# A nanobody against an archaeal Nmd3 domain

This site on an archaeal Nmd3 N-terminal domain-containing protein posed a problem of mixed chemistry. Hydrophobic side chains lay among glutamates across a helix, strands and loops, and covering the former risked stripping water from the latter. All structures and outcomes were computed, not measured in an assay.

Target: MSKSTHFNNPKYFEAIIQLRPYNQEVFEFIEKQIQNKNNQEYFISKIEELKTGIDIYFSSQRYARTLGQLLKRKFPKGELLITKKMHTRDRMTDRELSRATVLFRLKKKRDDVKEE

Starting nanobody: EVQLLESGGGEVQPGGSLRLSCAASGFTFSDYFMSWYRQAPGKQREWVSVIFGSTIASYAESVKGRFTISRDNAKNTLYLQMSSLRAEDTAVYYCARLIILGGRFLVDSWGQGTLVTVKP

A model of the two together, with the target as the first chain:
């Protein structure tokens, strides 16, 4: 019941993974992890492009938090923050009342400084 | 009715460039992930690239750095800019509309294809 409802709804999400700023290598890493997991409950339902980065709407709160930890290990210079900042009430389904936000922030303009 | 019409294929020398286009109709183009696939003679159709939003994209390893996927949502058009072409890129290229089901990208609509030939 709940399983088929989840993966048959392409708009479903339980978490937002925020990349600040957008970085192609970071995004490709996330995509690869989801693909390798090969779990029907793990999918990207939407990507929102912002001036400051991207918001990835993701189907599983638990795995989104796992992805955050994997990001921190792969890109240790990044900062990870996990919160329930985006609290959403879904009264129509009487389901989850909150969603997680997984923020992964890379420092901008940390280009290599050459001694030239 | 979903329609995907590719164009821009042709013959090119190794190292050359081509730009493929895919005109889309029959659906709200901006709501969908769009992709390119290709099929070389005697081989299975393989994924080339996907674009998730206006600019966010992913690529097969064999084409990274040489191909750029893009889209113009106002014109309902998907593009593939191909450069540094190699003989191995010879294939029929297909525009595809994606859905996500069960954690996998599935193609629910294909174009008819456009042939790219990279002469040896």
């Amino acid at each position: 019941m709940s399983k088929s409802t989840h993966f048959n709804n392409p708009k479903y999400f339980e978490a937002i993974i925020q990349l600040r700023p957008y970085n192609q290598e970071v995004f490709e890493f996330i995509e690869k992890q989801i693909q390798n997991k090969n779990n029907q409950e793990y999918f990207i339902s939407k990507i929102e492009e912002l001036k400051t980065g991207i918001d990835i709407y993701f189907s599983s709160q638990r795995y989104a938090r796992t992805l955050g930890q994997l990001l921190k290990r792969k890109f240790p210079k990044g900062e990870l923050l996990i919160t329930k900042k985006m609290h959403t009430r879904d009264r129509m389904t009487d389901r989850e009342l909150s969603r997680a936000t997984v923020l992964f922030r890379l420092k901008k303009k940390r280009d290599d400084v050459k001694e030239e | 009715e979903v329609q995907l019409l590719e164009s821009g294929g042709g013959e090119v020398q190794p190292g050359g460039s081509l730009r493929l286009s895919c005109a889309a109709s029959g659906f709200t183009f901006s709501d969908y992930f769009m992709s390119w696939y290709r099929q070389a003679p005697g081989k299975q159709r393989e994924w080339v690239s996907v674009i998730f939003g206006s600019t966010i994209a992913s690529y097969a390893e064999s084409v990274k750095g040489r191909f750029t996927i893009s889209r113009d949502n106002a014109k309902n058009t998907l593009y593939l800019q191909m450069s540094s072409l190699r003989a191995e890129d010879t294939a029929v290229y297909y525009c595809a509309r994606l859905i996500i089901l069960g954690g996998r990208f599935l193609v629910d609509s294909w174009g008819q294809g456009t042939l790219v030939t990279v002469k040896p």

Numbering ran sequentially along each chain. In the binder's CDR2, Phe52 and Ile56 covered target Phe27, while Ser54 and Thr55 hydrogen-bonded to target Glu49. Framework Lys64 formed a salt bridge with target Glu28, and CDR3 rested on target Phe7 and Phe43. Each mutant was built on and compared with the best design so far, called the reference.

## S58K/L101W

Relative to the reference, S58K/L101W made a roughly equivalent predicted binder. Ser58 had hydrogen-bonded to target Glu31, and Leu101 had touched target Phe7. The mutant could not be placed reliably, so its contacts offered no explanation. Neither mutation was kept.

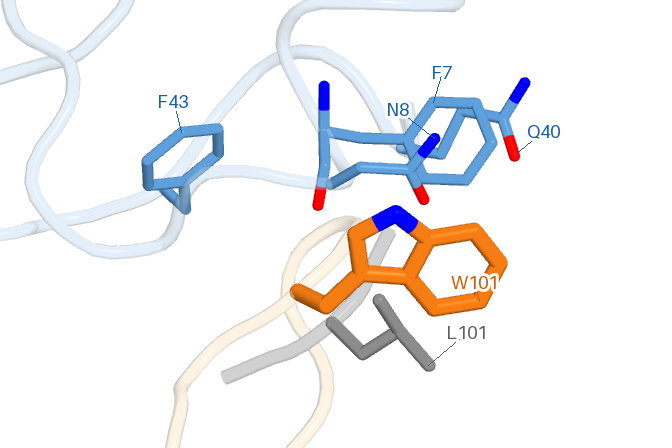
L101W near target Phe7, Gln40 and Phe43, with the old side chain gray, the new one orange and target residues blue. Here and below, any dashes link polar atoms that lie close in one sampled model; a bond that most other predictions lack is treated as absent in the text.

## F52Y/G103A

Calculations indicated that F52Y/G103A favored complex formation. Tyr52 preserved the ring's packing against target Phe27, Glu31 and Ile47 and added a hydrogen bond to Glu31, plausibly giving a covered carboxylate a partner. Ala103, like the glycine, only grazed the target. Both mutations were carried forward.

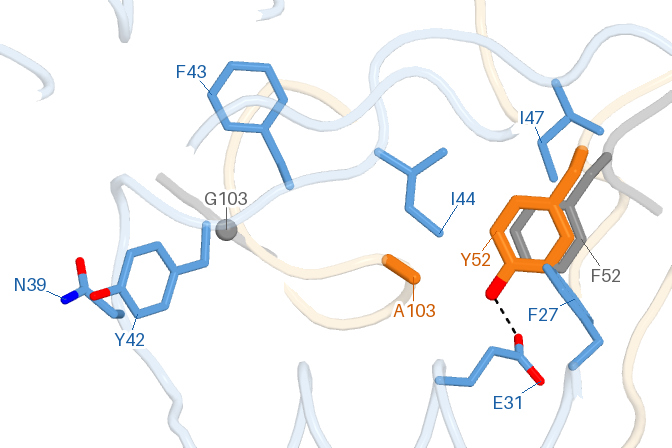
F52Y/G103A with target Phe27, Glu31, Asn39 and Ile47.

## I99L/L101Y

The computed outcome of I99L/L101Y was positive for binding. Ile99 had lacked a steady partner, whereas Leu99 reached target Pro10. Tyr101 replaced a loosely engaged leucine, lying against target Glu31, hydrogen-bonding to Gln35 and pairing backbone to backbone with Ile44. Firmer seating of CDR3 apparently outweighed the loss of the binder's Lys64 salt bridge, and this mutant became the reference.

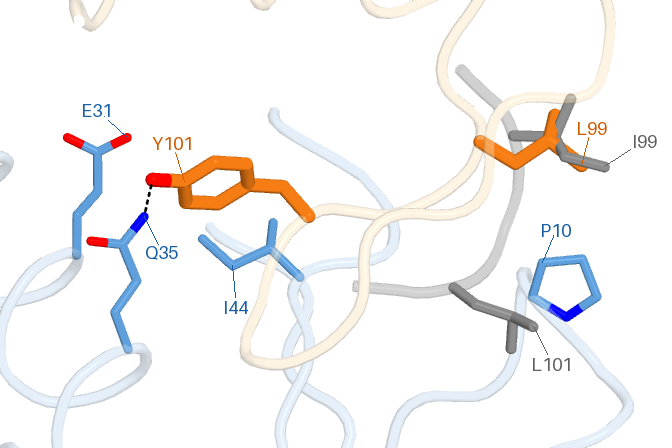
I99L/L101Y with target Pro10, Glu31, Gln35 and Ile44, the old binder overlaid on the new pose.

## G53T/S54E

For G53T/S54E, the predicted strength of binding grew. Where glycine had offered little, Thr53 packed against target Ile47 and Glu49 and hydrogen-bonded to the latter. Glu54 gave up the serine's bonds to that glutamate. Threonine, with both a methyl and a hydroxyl, probably suited this boundary between nonpolar and charged surface. Both mutations were retained.

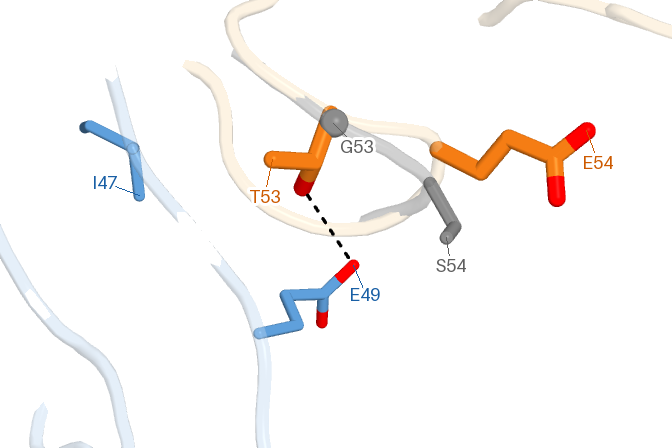
G53T/S54E beside target Ile47 and Glu49.

## E54K/I56F

With E54K/I56F installed, the nanobody was predicted to be a far inferior binder. Lys54, despite its complementary charge, stayed as marginal to target Glu49 as Glu54 had been. Phe56 kept the isoleucine's contacts with target Phe27 and Ile54 but exchanged Tyr22 and Glu49 for Ile47, suggesting that a flat ring fitted poorly. The reference stood.

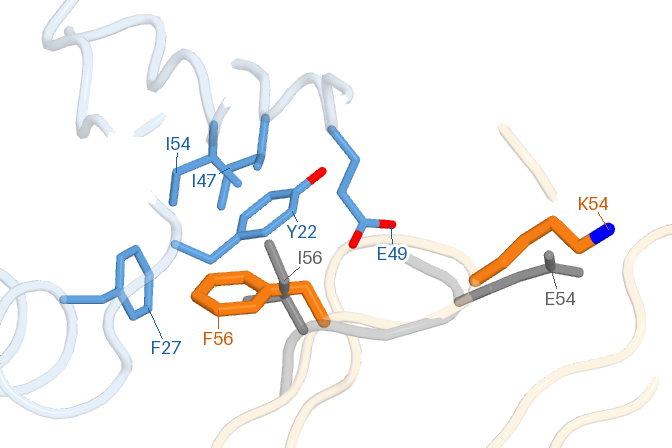
E54K/I56F among target Tyr22, Phe27, Ile47, Glu49 and Ile54.

## Y52H/S58K

The modelled interface of Y52H/S58K was far worse than that of the reference. His52 still hydrogen-bonded to target Glu31 but no longer packed against it, and Lys58 lost the serine's bond to the same residue. Binder Ile56 also left target Phe27 and Ile54, pointing to a wider loosening of CDR2. The mutant was dropped.

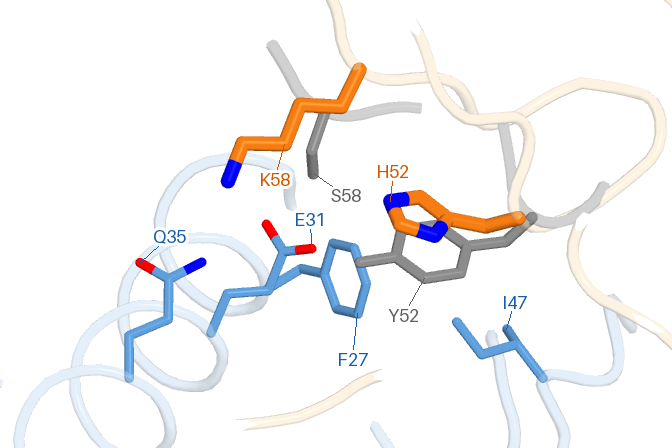
Y52H/S58K with target Phe27, Glu31, Gln35 and Ile47.

## Y101F/A103P

Relative to the reference, Y101F/A103P made a better predicted binder. Phe101 surrendered the hydrogen bond to target Gln35, but kept the backbone pairing and extended its packing from target Glu31 and Ile44 to Ile34 and Gln35. The hydroxyl thus seemed dispensable. Pro103 lay on target Asn38 and Asn39, as alanine had, and may have stiffened the loop. The binder's Lys64 salt bridge returned, and both mutations were adopted.

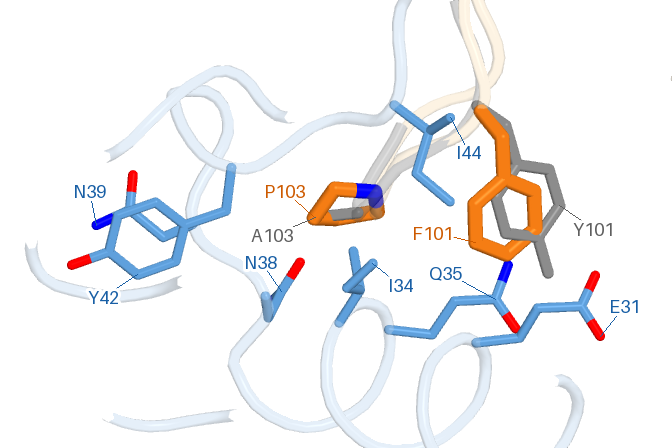
Y101F/A103P with target Ile34, Gln35, Asn38, Asn39 and Ile44.

## S58F/I100F

Calculations indicated that S58F/I100F strongly disfavored complex formation. Phe58 traded the hydrogen bond to target Glu31 for contact with Gln24, Phe27 and Glu28, and binder Lys64 lost its salt bridge. Phe100 added target Phe7 to its existing partners, Pro10 and Phe43. The extra packing apparently could not repay the lost polar interactions, and neither mutation was kept.

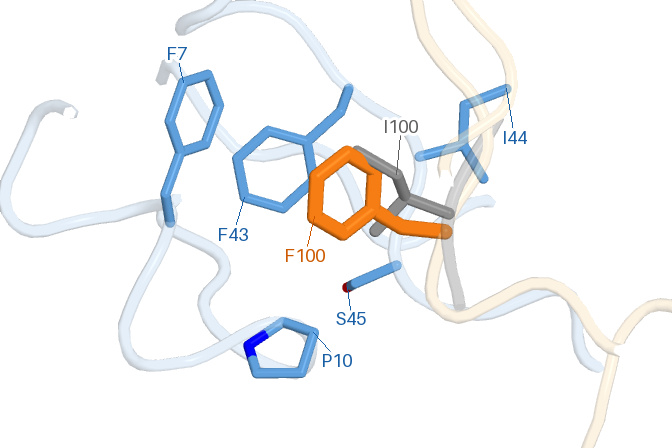
I100F near target Phe7, Pro10 and Phe43.

## G102I/P103T

The computed outcome of G102I/P103T was strongly negative for binding. Ile102, like the glycine, merely brushed the target helix, while Thr103 abandoned the proline's seat on target Asn38 and Asn39. Two adjacent β-branched residues may have distorted the loop. The reference was unchanged.

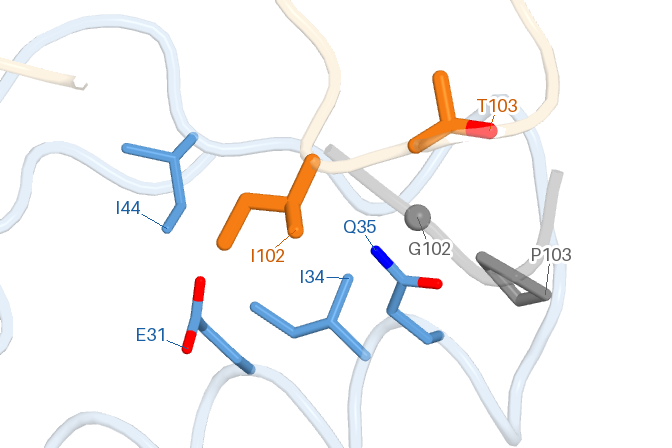
G102I/P103T with target Glu31, Ile34, Gln35 and Ile44, the old binder overlaid on the new pose.

## T53S/P103L

For T53S/P103L, the predicted strength of binding persisted. Ser53 lost contact with target Ile47 but preserved the hydrogen bond to Glu49, which also gained bonds from the binder's backbone. Leu103 retained target Asn38 but not Asn39. A small hydroxyl side chain seemed sufficient at position 53, although the mutant did not displace the reference.

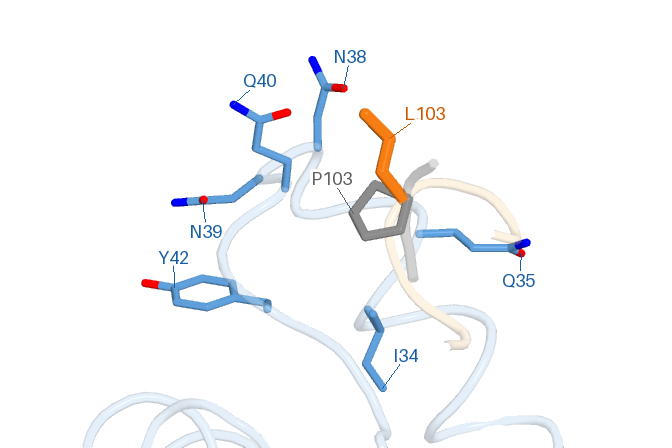
P103L near target Gln35, Asn38 and Asn39.

## L99Y/R104H

With L99Y/R104H installed, the nanobody was expected to be an inferior binder. Tyr99 touched target Pro10 as leucine had, and His104, like arginine, scarcely reached target Gln40. These contacts did not explain the decline, and the pair was discarded.

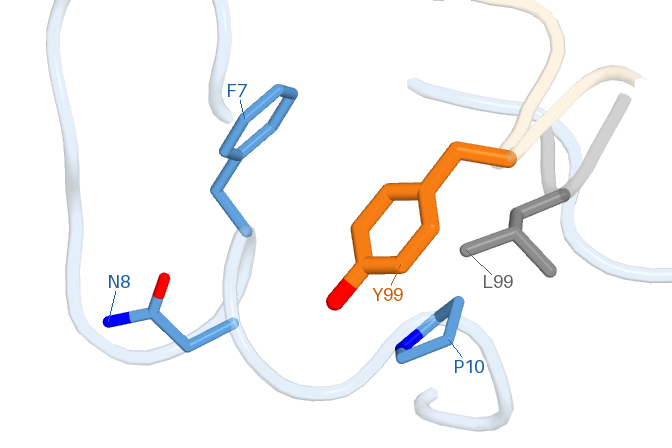
L99Y beside target Phe7, Asn8 and Pro10.

## Y52V/F101L

The interface of Y52V/F101L was predicted to be much worse than that of the reference. Val52 kept only target Ile47, losing Phe27 and Glu31. Leu101 maintained the backbone bond to target Ile44 but none of the phenylalanine's packing. The smaller side chains presumably could not span the surface between helix and strand. Both rings stayed in the reference.

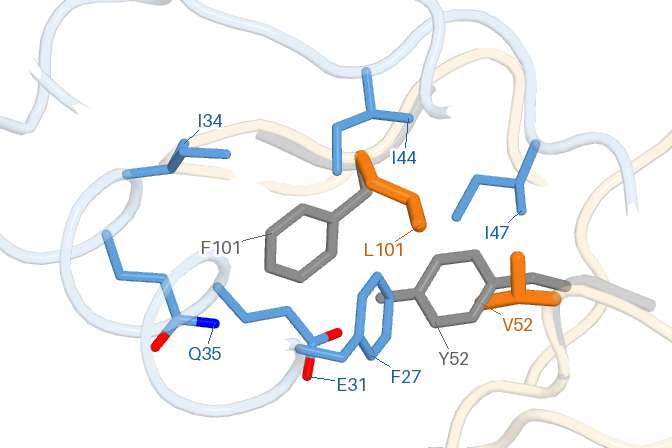
Y52V/F101L with target Phe27, Glu31, Ile34, Ile44 and Ile47.

## T53R/I56Y

Relative to the reference, T53R/I56Y made a far poorer predicted binder. Arg53 bonded to the backbone of target Ile47, forfeiting threonine's bond to Glu49 without forming a salt bridge. Tyr56 touched target Glu49 but lost Phe27. Added bulk may have unseated CDR2, and neither mutation was retained.

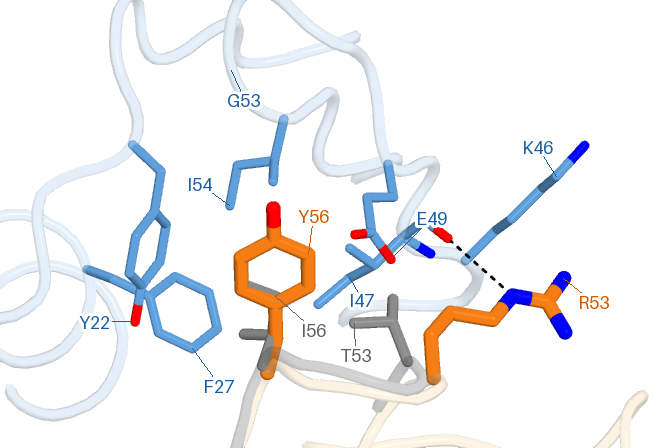
T53R/I56Y with target Tyr22, Phe27, Ile47 and Glu49.

## T53W/P103N

Calculations indicated that T53W/P103N greatly disfavored complex formation. Trp53 lay against target Glu49 without threonine's hydrogen bond or its contact with Ile47, possibly shielding a charge without compensation. Asn103 kept target Asn38 but exchanged Asn39 for Gln35. The reference remained.

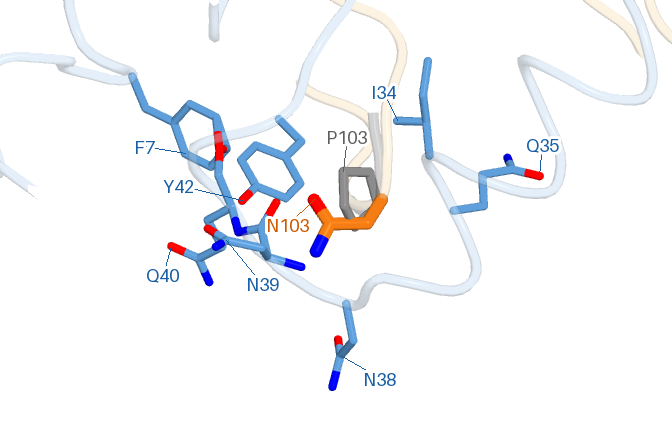
P103N near target Gln35, Asn38 and Asn39.

## G102L/R104S

The computed outcome of G102L/R104S was essentially flat for binding. Unlike glycine, Leu102 packed against target Glu31 and Gln35, but binder Phe101 withdrew from target Glu31 and Ile34, so gain and loss may have cancelled. Ser104 was as peripheral as the arginine. The pair was not carried forward.

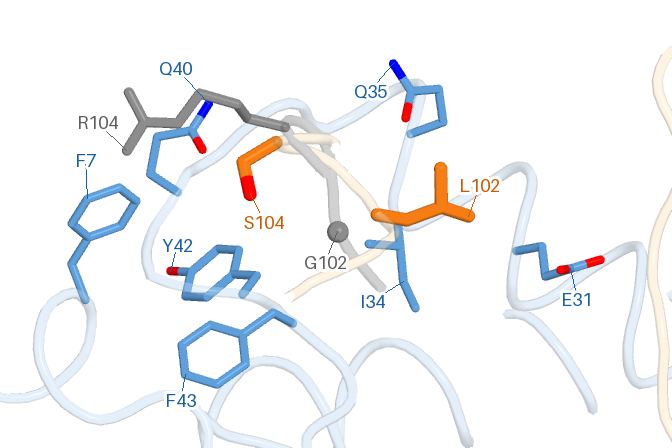
G102L/R104S with target Glu31, Ile34, Gln35 and Gln40.

## F33Y/T53M

For F33Y/T53M, the predicted strength of binding shrank sharply. In CDR1, Phe33 had lain along target Ile44, Ser45 and Lys46, whereas Tyr33 instead hydrogen-bonded to the backbone of target Ile47. Met53 lost threonine's hold on target Ile47 and Glu49. Either loss could have been responsible, and the mutant was set aside.

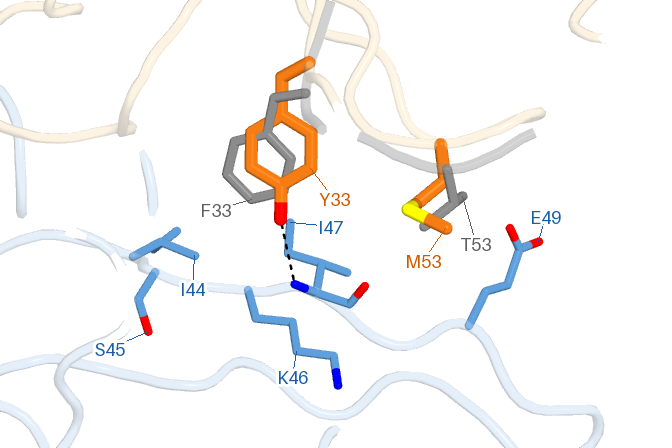
F33Y/T53M along target Ile44, Ser45, Lys46, Ile47 and Glu49.

## The resulting design and the site's preferences

The best design combined F52Y/G53T/S54E/I99L/L101F/G103P. It was predicted to bind far better than the starting nanobody, with a confidently modelled interface.

Final nanobody: EVQLLESGGGEVQPGGSLRLSCAASGFTFSDYFMSWYRQAPGKQREWVSVIYTETIASYAESVKGRFTISRDNAKNTLYLQMSSLRAEDTAVYYCARLLIFGPRFLVDSWGQGTLVTVKP

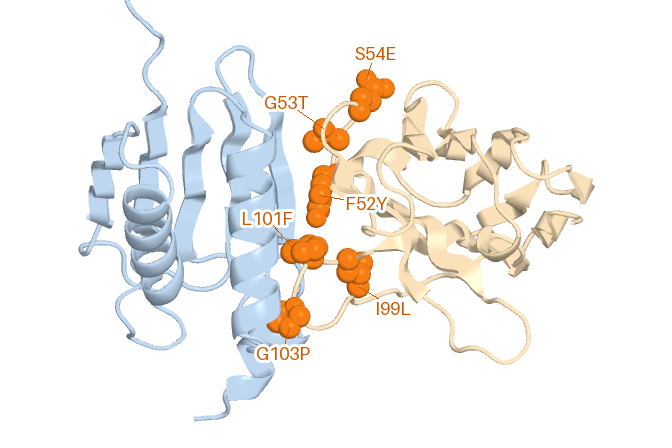
The final complex, with the target pale blue, the binder pale orange and side chains that differed from the start as orange spheres.

Because mutations came in pairs, preferences at single positions remained inferences. The predictions favored two aromatic anchors on the binder: Tyr52, which both covered and hydrogen-bonded to target Glu31, and Phe101, which met the target helix while its backbone paired with Ile44. They also favored small hydroxyl side chains facing the glutamates, with Thr53 or Ser53 and the unvaried Thr55 at target Glu49, and Ser58 at target Glu31. The binder's Phe33, Ile56, Leu99, Ile100 and Pro103 supplied nonpolar packing, and Lys64 added a salt bridge. Leucine was tolerated at binder positions 102 and 103.

The predictions disfavored mutants with bulky residues at binder position 53, aromatic rings at 56 or 58, polar residues at 103, or smaller replacements for the anchors. Lysine or arginine introduced near the target's glutamates brought no predicted gain. These carboxylates appeared better served by well-placed hydroxyls with nonpolar packing around them.